# Fitting a nanobody to a DUF982 protein

The surface this nanobody covers belongs to a small DUF982 domain-containing protein from Alphaproteobacteria. A strand with backbone available for hydrogen bonding runs beside a helical patch, and together they present a mix of hydrophobic and charged side chains.

Target sequence: MSQYRVLFAKQILGVPFTVGTVEITRARDPERAMRAAALRFARQHGVEDWRERADLAELDGVAAQAS

Starting nanobody sequence: EVQLVESGGGLVQPGGSLRLSCAASGRTFSINVMAWYRQAPGKGRELVAGIALGSYTDYADSVKGRFTISRDNAKNTLYLQMNSLRPEDTAVYYCVASSWWTEGEDAFAVLEKGYWGQGTLVTVSS

Backbone model:
Amino acid sequence: MSQYRVLFAKQILGVPFTVGTVEITRARDPERAMRAAALRFARQHGVEDWRERADLAELDGVAAQAS
Amino acid sequence: EVQLVESGGGLVQPGGSLRLSCAASGRTFSINVMAWYRQAPGKGRELVAGIALGSYTDYADSVKGRFTISRDNAKNTLYLQMNSLRPEDTAVYYCVASSWWTEGEDAFAVLEKGYWGQGTLVTVSS
């Protein structure tokens, strides 16, 4: 399990600007982390689809989690 | 900050097989989308196969059933297995990667501003 930090960005004139950061404390792989972060981002912004508030996402950091 | 180096190109007869490799270095943990593009002489670049987050794959119609894309995260390497090669597969093949991700039909659109390798030549000729 690893801890992931996910940035969400909106493109303005082709330049990505960060509009949110989500920490996923435990995930088995990057795909699960990205999907979980997208759901949390959407919930935090009161929308059903994260793409209503952002255009792109990326992993900003990964750390192995001691358990 | 990601560097990509392709290898495995060469001359092969129609019906033959080749396996392309793309070694990634740098901030490889942040790579979310990878793909192979190709450019035939006198033509534009086209997406051949893509893989996003290790589980989502897509292929150009012209290569479905013949080409297989895969990614080995332990080796930071992208592969393209090319079987049943045809003369029209002749092109320079490029490895492309992006740290950005999105969902839906635009999953591979992030590669427009991605990191590109220098390419490896594949020639299919009898």

Numbering is sequential along each chain and follows no antibody scheme. At the start, the binder's third antigen-binding loop, CDR3, lies along target strand residues Asp55 to Glu58. CDR2 meets the target helix bearing Glu31 and Met34, while CDR1 reaches target Asp60 to Val62.

All structures and outcomes here are computed predictions rather than measurements. Each mutant is built on and compared with the current lead, the best design so far.

## Serine 55 to lysine, tryptophan 100 to asparagine, valine 110 to methionine

Introduced into the starting design, these changes produce a predicted loss in binding. Binder Trp100 originally rests against target Ala9, Pro16, Leu56, Ala57 and Glu58, while the other two positions contribute little contact. Losing that broad ring is a plausible cause, but the mutant cannot be placed reliably on the target.

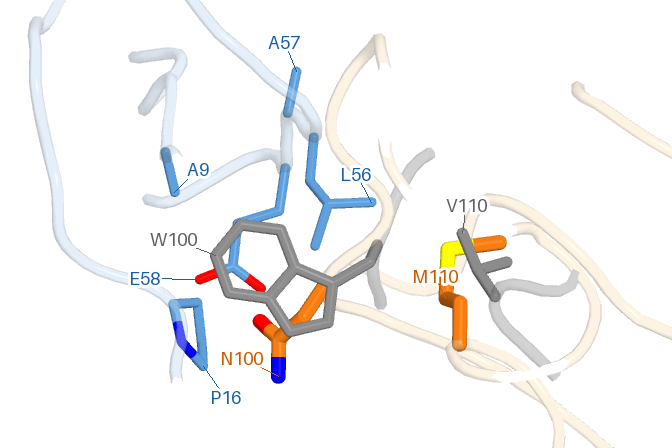
Tryptophan 100 to asparagine and valine 110 to methionine are overlaid on the earlier pose, old side chains gray and new ones orange, with target Ala9, Pro16 and Leu56 to Glu58 in blue. Only one of the repeated predictions is pictured each time, with dashes for its possible hydrogen bonds; the text counts only contacts that most of the models share.

## Tryptophan 100 to phenylalanine, threonine 102 to serine, glutamate 103 to aspartate

This trio likely makes the nanobody a looser binder than the current lead. Binder Thr102 originally hydrogen-bonds to the backbone of target Asp55, and binder Glu103 to target Trp50 and Arg51. Each replacement is chemically similar but smaller, so reach may matter, although the new arrangement is uncertain.

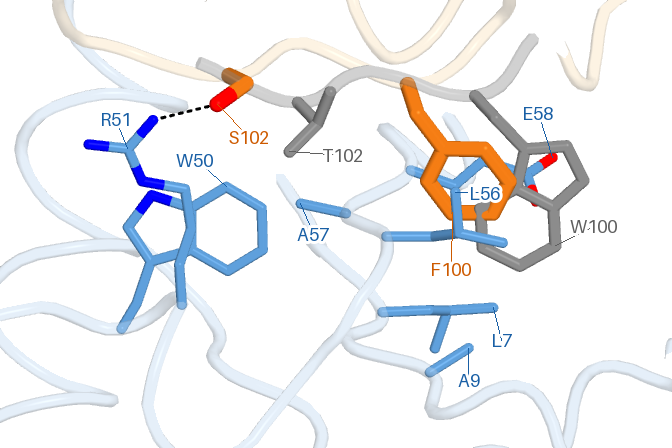
Tryptophan 100 to phenylalanine and threonine 102 to serine appear with target residues including Ala9, Trp50, Arg51 and Leu56.

## Phenylalanine 29 to tyrosine, threonine 102 to serine

Swapping in this pair is expected to leave a weaker binder. Binder Phe29 in CDR1 lies against target Gly61 and Val62. The mutant adds a hydroxyl there and removes a methyl at 102; no dependable pose emerges, and the two effects cannot be separated.

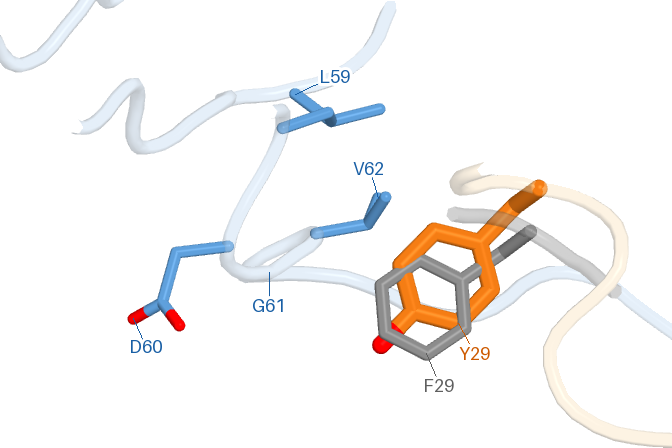
Phenylalanine 29 to tyrosine is shown beside target Leu59 to Val62.

## Threonine 102 to serine

In the threonine 102 to serine mutant, the binder's modelled hold on the target is weaker. Serine keeps a hydroxyl that could bond to the backbone of target Asp55, yet the binding geometry becomes uncertain. Threonine's methyl group may help orient that bond or steady CDR3.

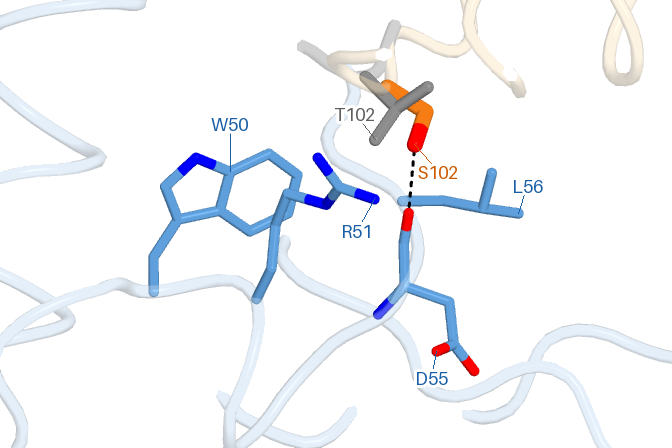
Threonine 102 to serine is shown with target Trp50, Arg51, Asp55 and Leu56.

## Asparagine 32 to alanine, leucine 53 to arginine, serine 55 to arginine

Against the current lead, this combination likely loses on binding. Binder Leu53 sits against target Glu31 and Met34, while binder Asn32 grazes the helix and strand. Two long, charged arginines may fit CDR2's helical partner poorly, but no trustworthy pose confirms this.

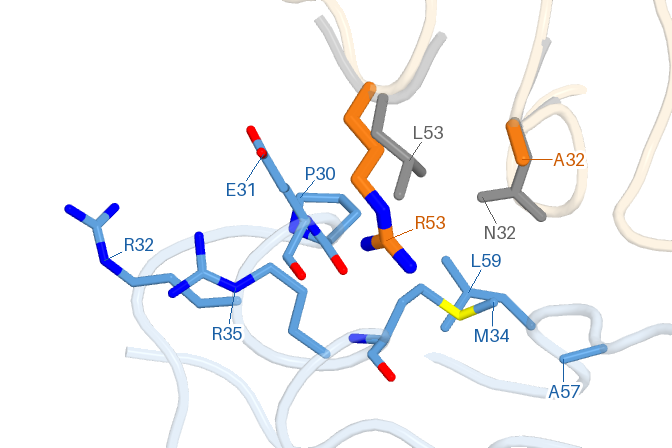
Leucine 53 to arginine and asparagine 32 to alanine are overlaid on the earlier pose, near target Glu31, Met34, Arg35 and Leu59.

## Serine 30 to tyrosine, serine 99 to tyrosine, tryptophan 101 to valine

Introduced into the current lead, these changes produce a computed loss in binding. Binder Ser99 originally hydrogen-bonds to target Glu58, and binder Trp101 nestles among target Met34, Trp50 and Ala57. Valine probably cannot fill that space, though the mutant's contacts are unresolved. The starting design remains the current lead.

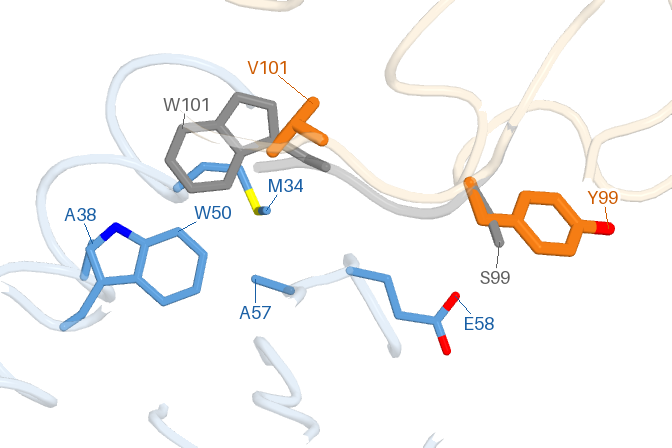
Tryptophan 101 to valine and serine 99 to tyrosine are overlaid on the earlier pose, with target Met34, Ala38, Trp50, Ala57 and Glu58.

## Serine 30 to tyrosine

Serine 30 to tyrosine alone likely makes the nanobody a tighter binder. The CDR1 serine only brushes target Leu59, whereas tyrosine lies against both Pro30 and Leu59. Aromatic rings stack well on proline, which may outweigh the lost hydrogen bond between binder Arg27 and the backbone of target Asp60. The previous mutant's loss therefore probably involves its other changes. Tyr30 is carried forward.

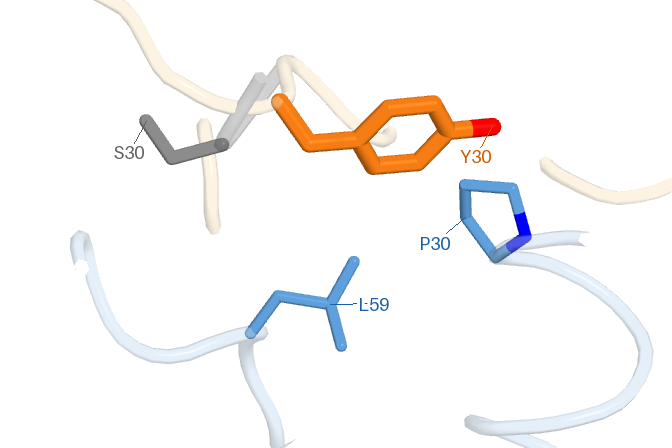
Serine 30 to tyrosine is shown with target Pro30 and Leu59.

## Glycine 54 to histidine, serine 99 to arginine, glutamate 105 to proline

Swapping in these three is predicted to leave a stronger binder. Binder Arg99 replaces a hydrogen bond to target Glu58 with a salt bridge, pairing opposite charges. Binder His54 skims target Asp29 and Glu31, and position 105 still makes no lasting contact.

Elsewhere, binder Ser55 gains a hydrogen bond to target Glu31, and binder Thr102 settles against target Trp50. The salt bridge is an appealing explanation, but no mutant isolates it. All three changes join the current lead.

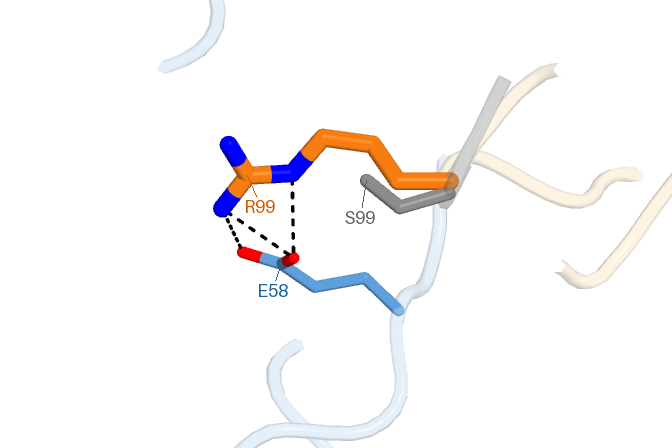
Serine 99 to arginine is shown with target Glu58.

## Tyrosine 30 to leucine

In the tyrosine 30 to leucine mutant, the binder's predicted hold is much weaker. Leucine loses target Pro30 and only grazes Leu59. Hydrophobicity alone seems insufficient here; the ring's reach and flat face probably matter.

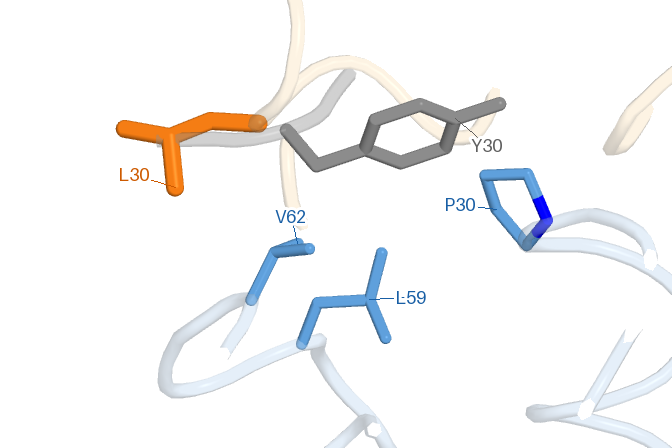
Tyrosine 30 to leucine appears beside target Pro30, Leu59 and Val62.

## Tryptophan 100 to asparagine

Against the current lead, tryptophan 100 to asparagine likely loses on binding by a wide margin. Of the target patch that tryptophan covers, asparagine retains only Leu56. The binder shifts, and its Leu53 loses its packing against target Met34. This suggests that the large ring helps position the whole nanobody, a job a small polar amide does poorly.

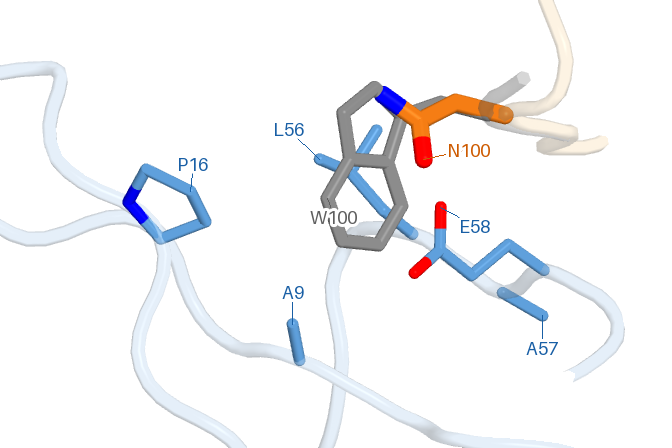
Tryptophan 100 to asparagine appears with target Ala9, Pro16 and Leu56 to Glu58.

## Tyrosine 30 to arginine, arginine 99 to serine, tryptophan 101 to phenylalanine

Introduced into the current lead, this set produces a large predicted loss in binding. It removes the ring on target Pro30 and the charge facing target Glu58, and shrinks the side chain among target Met34, Ala38, Trp50 and Ala57. Any of these could matter, and no credible placement emerges to distinguish them.

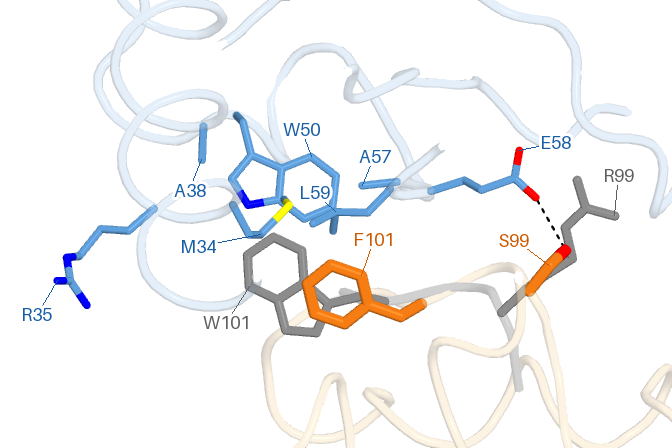
Tryptophan 101 to phenylalanine and arginine 99 to serine appear with target residues including Met34, Ala38, Trp50 and Glu58.

## Arginine 99 to methionine, glycine 104 to serine

This pair likely makes the nanobody a far looser binder. Methionine is long but uncharged, so it cannot keep the salt bridge to target Glu58. Binder Gly104 has only glancing contact with target Arg51, but its flexibility may help CDR3 turn. With the pose undetermined, both explanations remain tentative.

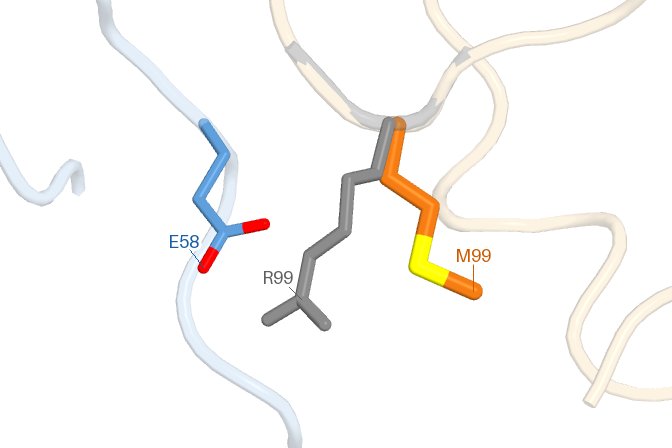
Arginine 99 to methionine is shown with target Glu58.

## Leucine 53 to histidine, tryptophan 101 to valine, glycine 104 to isoleucine

Swapping in these changes is expected to leave a much weaker binder. In the current lead, binder Leu53 covers target Glu31, Met34 and Arg35, sharing Met34 with binder Trp101. The mutant has no reliable pose; it may lose that hydrophobic cover, restrict CDR3 with a branched residue, or both.

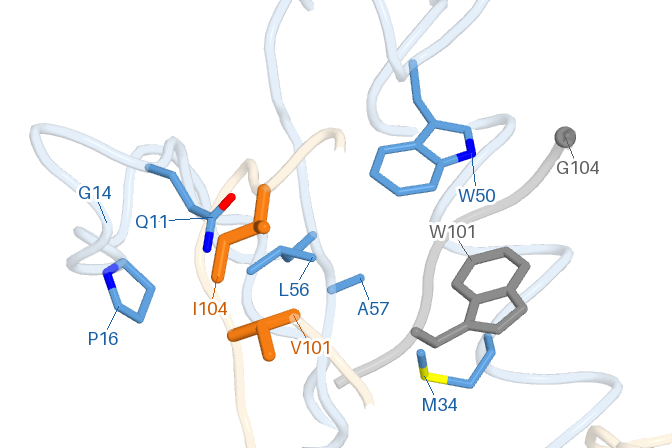
Tryptophan 101 to valine and glycine 104 to isoleucine are overlaid on the earlier pose, with target residues including Pro16, Met34, Trp50 and Leu56.

## Arginine 99 to asparagine, tryptophan 100 to phenylalanine, tryptophan 101 to phenylalanine

In this mutant, the binder's computed hold is far weaker. Asparagine offers no charge to target Glu58, and both rings flanking the target strand shrink. The new contacts cannot be assigned, but staying aromatic at 100 and 101 does not rescue this combination.

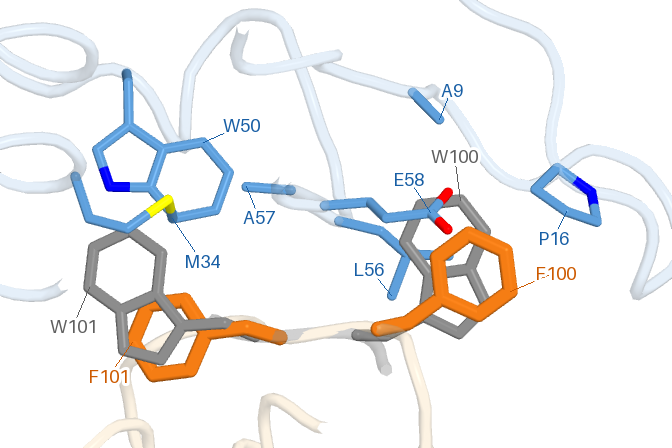
Tryptophans 100 and 101 to phenylalanine appear with target Ala9, Pro16, Met34, Trp50 and Leu56 to Glu58.

## Tyrosine 30 to methionine, arginine 99 to lysine, tryptophan 100 to leucine

Against the current lead, this trio likely loses on binding. Binder Lys99 preserves the salt bridge to target Glu58, but binder Leu100 rests only on Glu58, and binder Met30 merely brushes target Leu59. Binder Phe29 gains packing against target Val62, while binder Thr102 loses it against target Trp50. Reduced ring coverage probably explains the loss, and the retained charge may limit it.

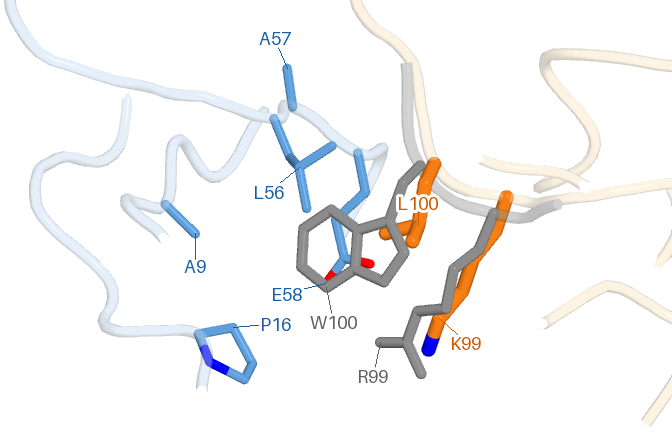
Tryptophan 100 to leucine and arginine 99 to lysine appear with target Ala9, Pro16 and Leu56 to Glu58.

## Asparagine 32 to threonine, lysine 113 to leucine

Introduced into the current lead, these changes produce a predicted gain in binding. Binder Thr32 keeps just one of asparagine's faint contacts, with target Met34. In CDR3, Lys113 skims only target Gly14, whereas leucine also reaches Gln11, Pro16 and Leu56. A nonpolar side chain may suit that patch, but such light contacts do not clearly explain the gain or show which change causes it. Both are carried forward.

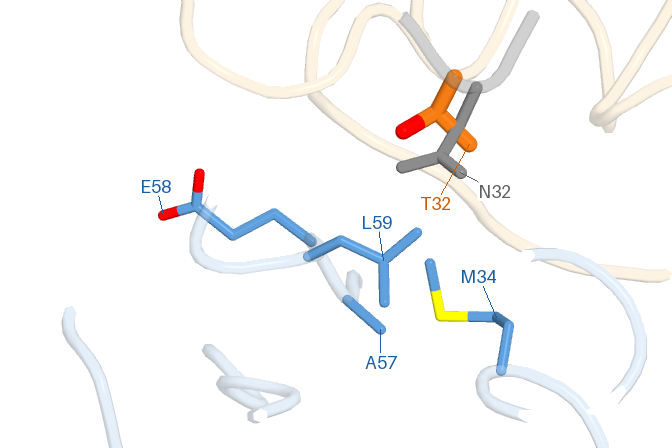
Asparagine 32 to threonine is shown with target Met34 and Ala57 to Leu59.

## Valine 110 to isoleucine

Valine 110 to isoleucine likely makes the nanobody a looser binder than the current lead. The CDR3 valine hardly reaches target Leu56, while isoleucine sits against it. The contacts do not explain the loss, a reminder that added packing need not help. Valine stays.

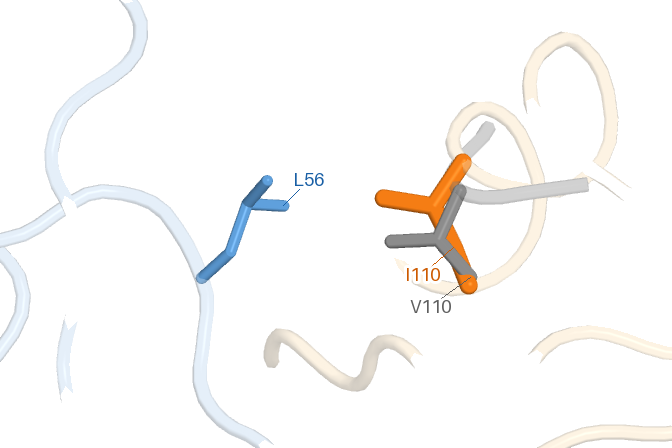
Valine 110 to isoleucine is shown with target Leu56.

## The final design

The best design combines serine 30 to tyrosine, asparagine 32 to threonine, glycine 54 to histidine, serine 99 to arginine, glutamate 105 to proline and lysine 113 to leucine. It is predicted to bind far better than the start, with moderate confidence in the modelled interface.

Final sequence: EVQLVESGGGLVQPGGSLRLSCAASGRTFYITVMAWYRQAPGKGRELVAGIALHSYTDYADSVKGRFTISRDNAKNTLYLQMNSLRPEDTAVYYCVASRWWTEGPDAFAVLELGYWGQGTLVTVSS

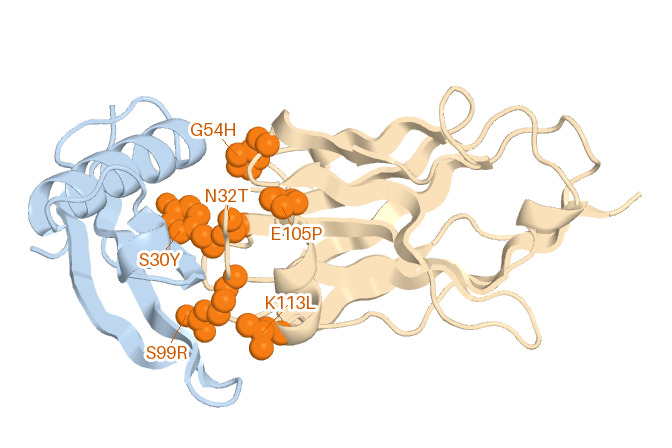
The whole final complex shows the target in pale blue and the binder in pale orange, with side chains that differ from the start as orange spheres.

## What this target wants from a binder

The predictions favor an interface centred on binder residues 99 to 103. Position 99 suits a positive charge facing target Glu58. Binder Trp100 covers the target patch around Ala9, Pro16 and Leu56, while binder Trp101 fits among target Met34, Ala38 and Trp50 and pairs its backbone with that of Ala57. Position 102 prefers threonine to serine beside target Trp50 and Asp55. Binder Glu103 forms a salt bridge with target Arg35 and hydrogen bonds with Trp50 and Arg51.

Around this core, the favored design places tyrosine at 30 against target Pro30 and Leu59, leucine at 53 against target Met34, and serine at 55 within bonding reach of target Glu31. Binder Thr32 and Leu113 are favored when introduced together.

Single changes argue against leucine at 30, asparagine at 100, serine at 102 and isoleucine at 110. Less directly, combined changes argue against shrinking Trp101, neutralizing position 99, making position 53 polar or adding a side chain to Gly104.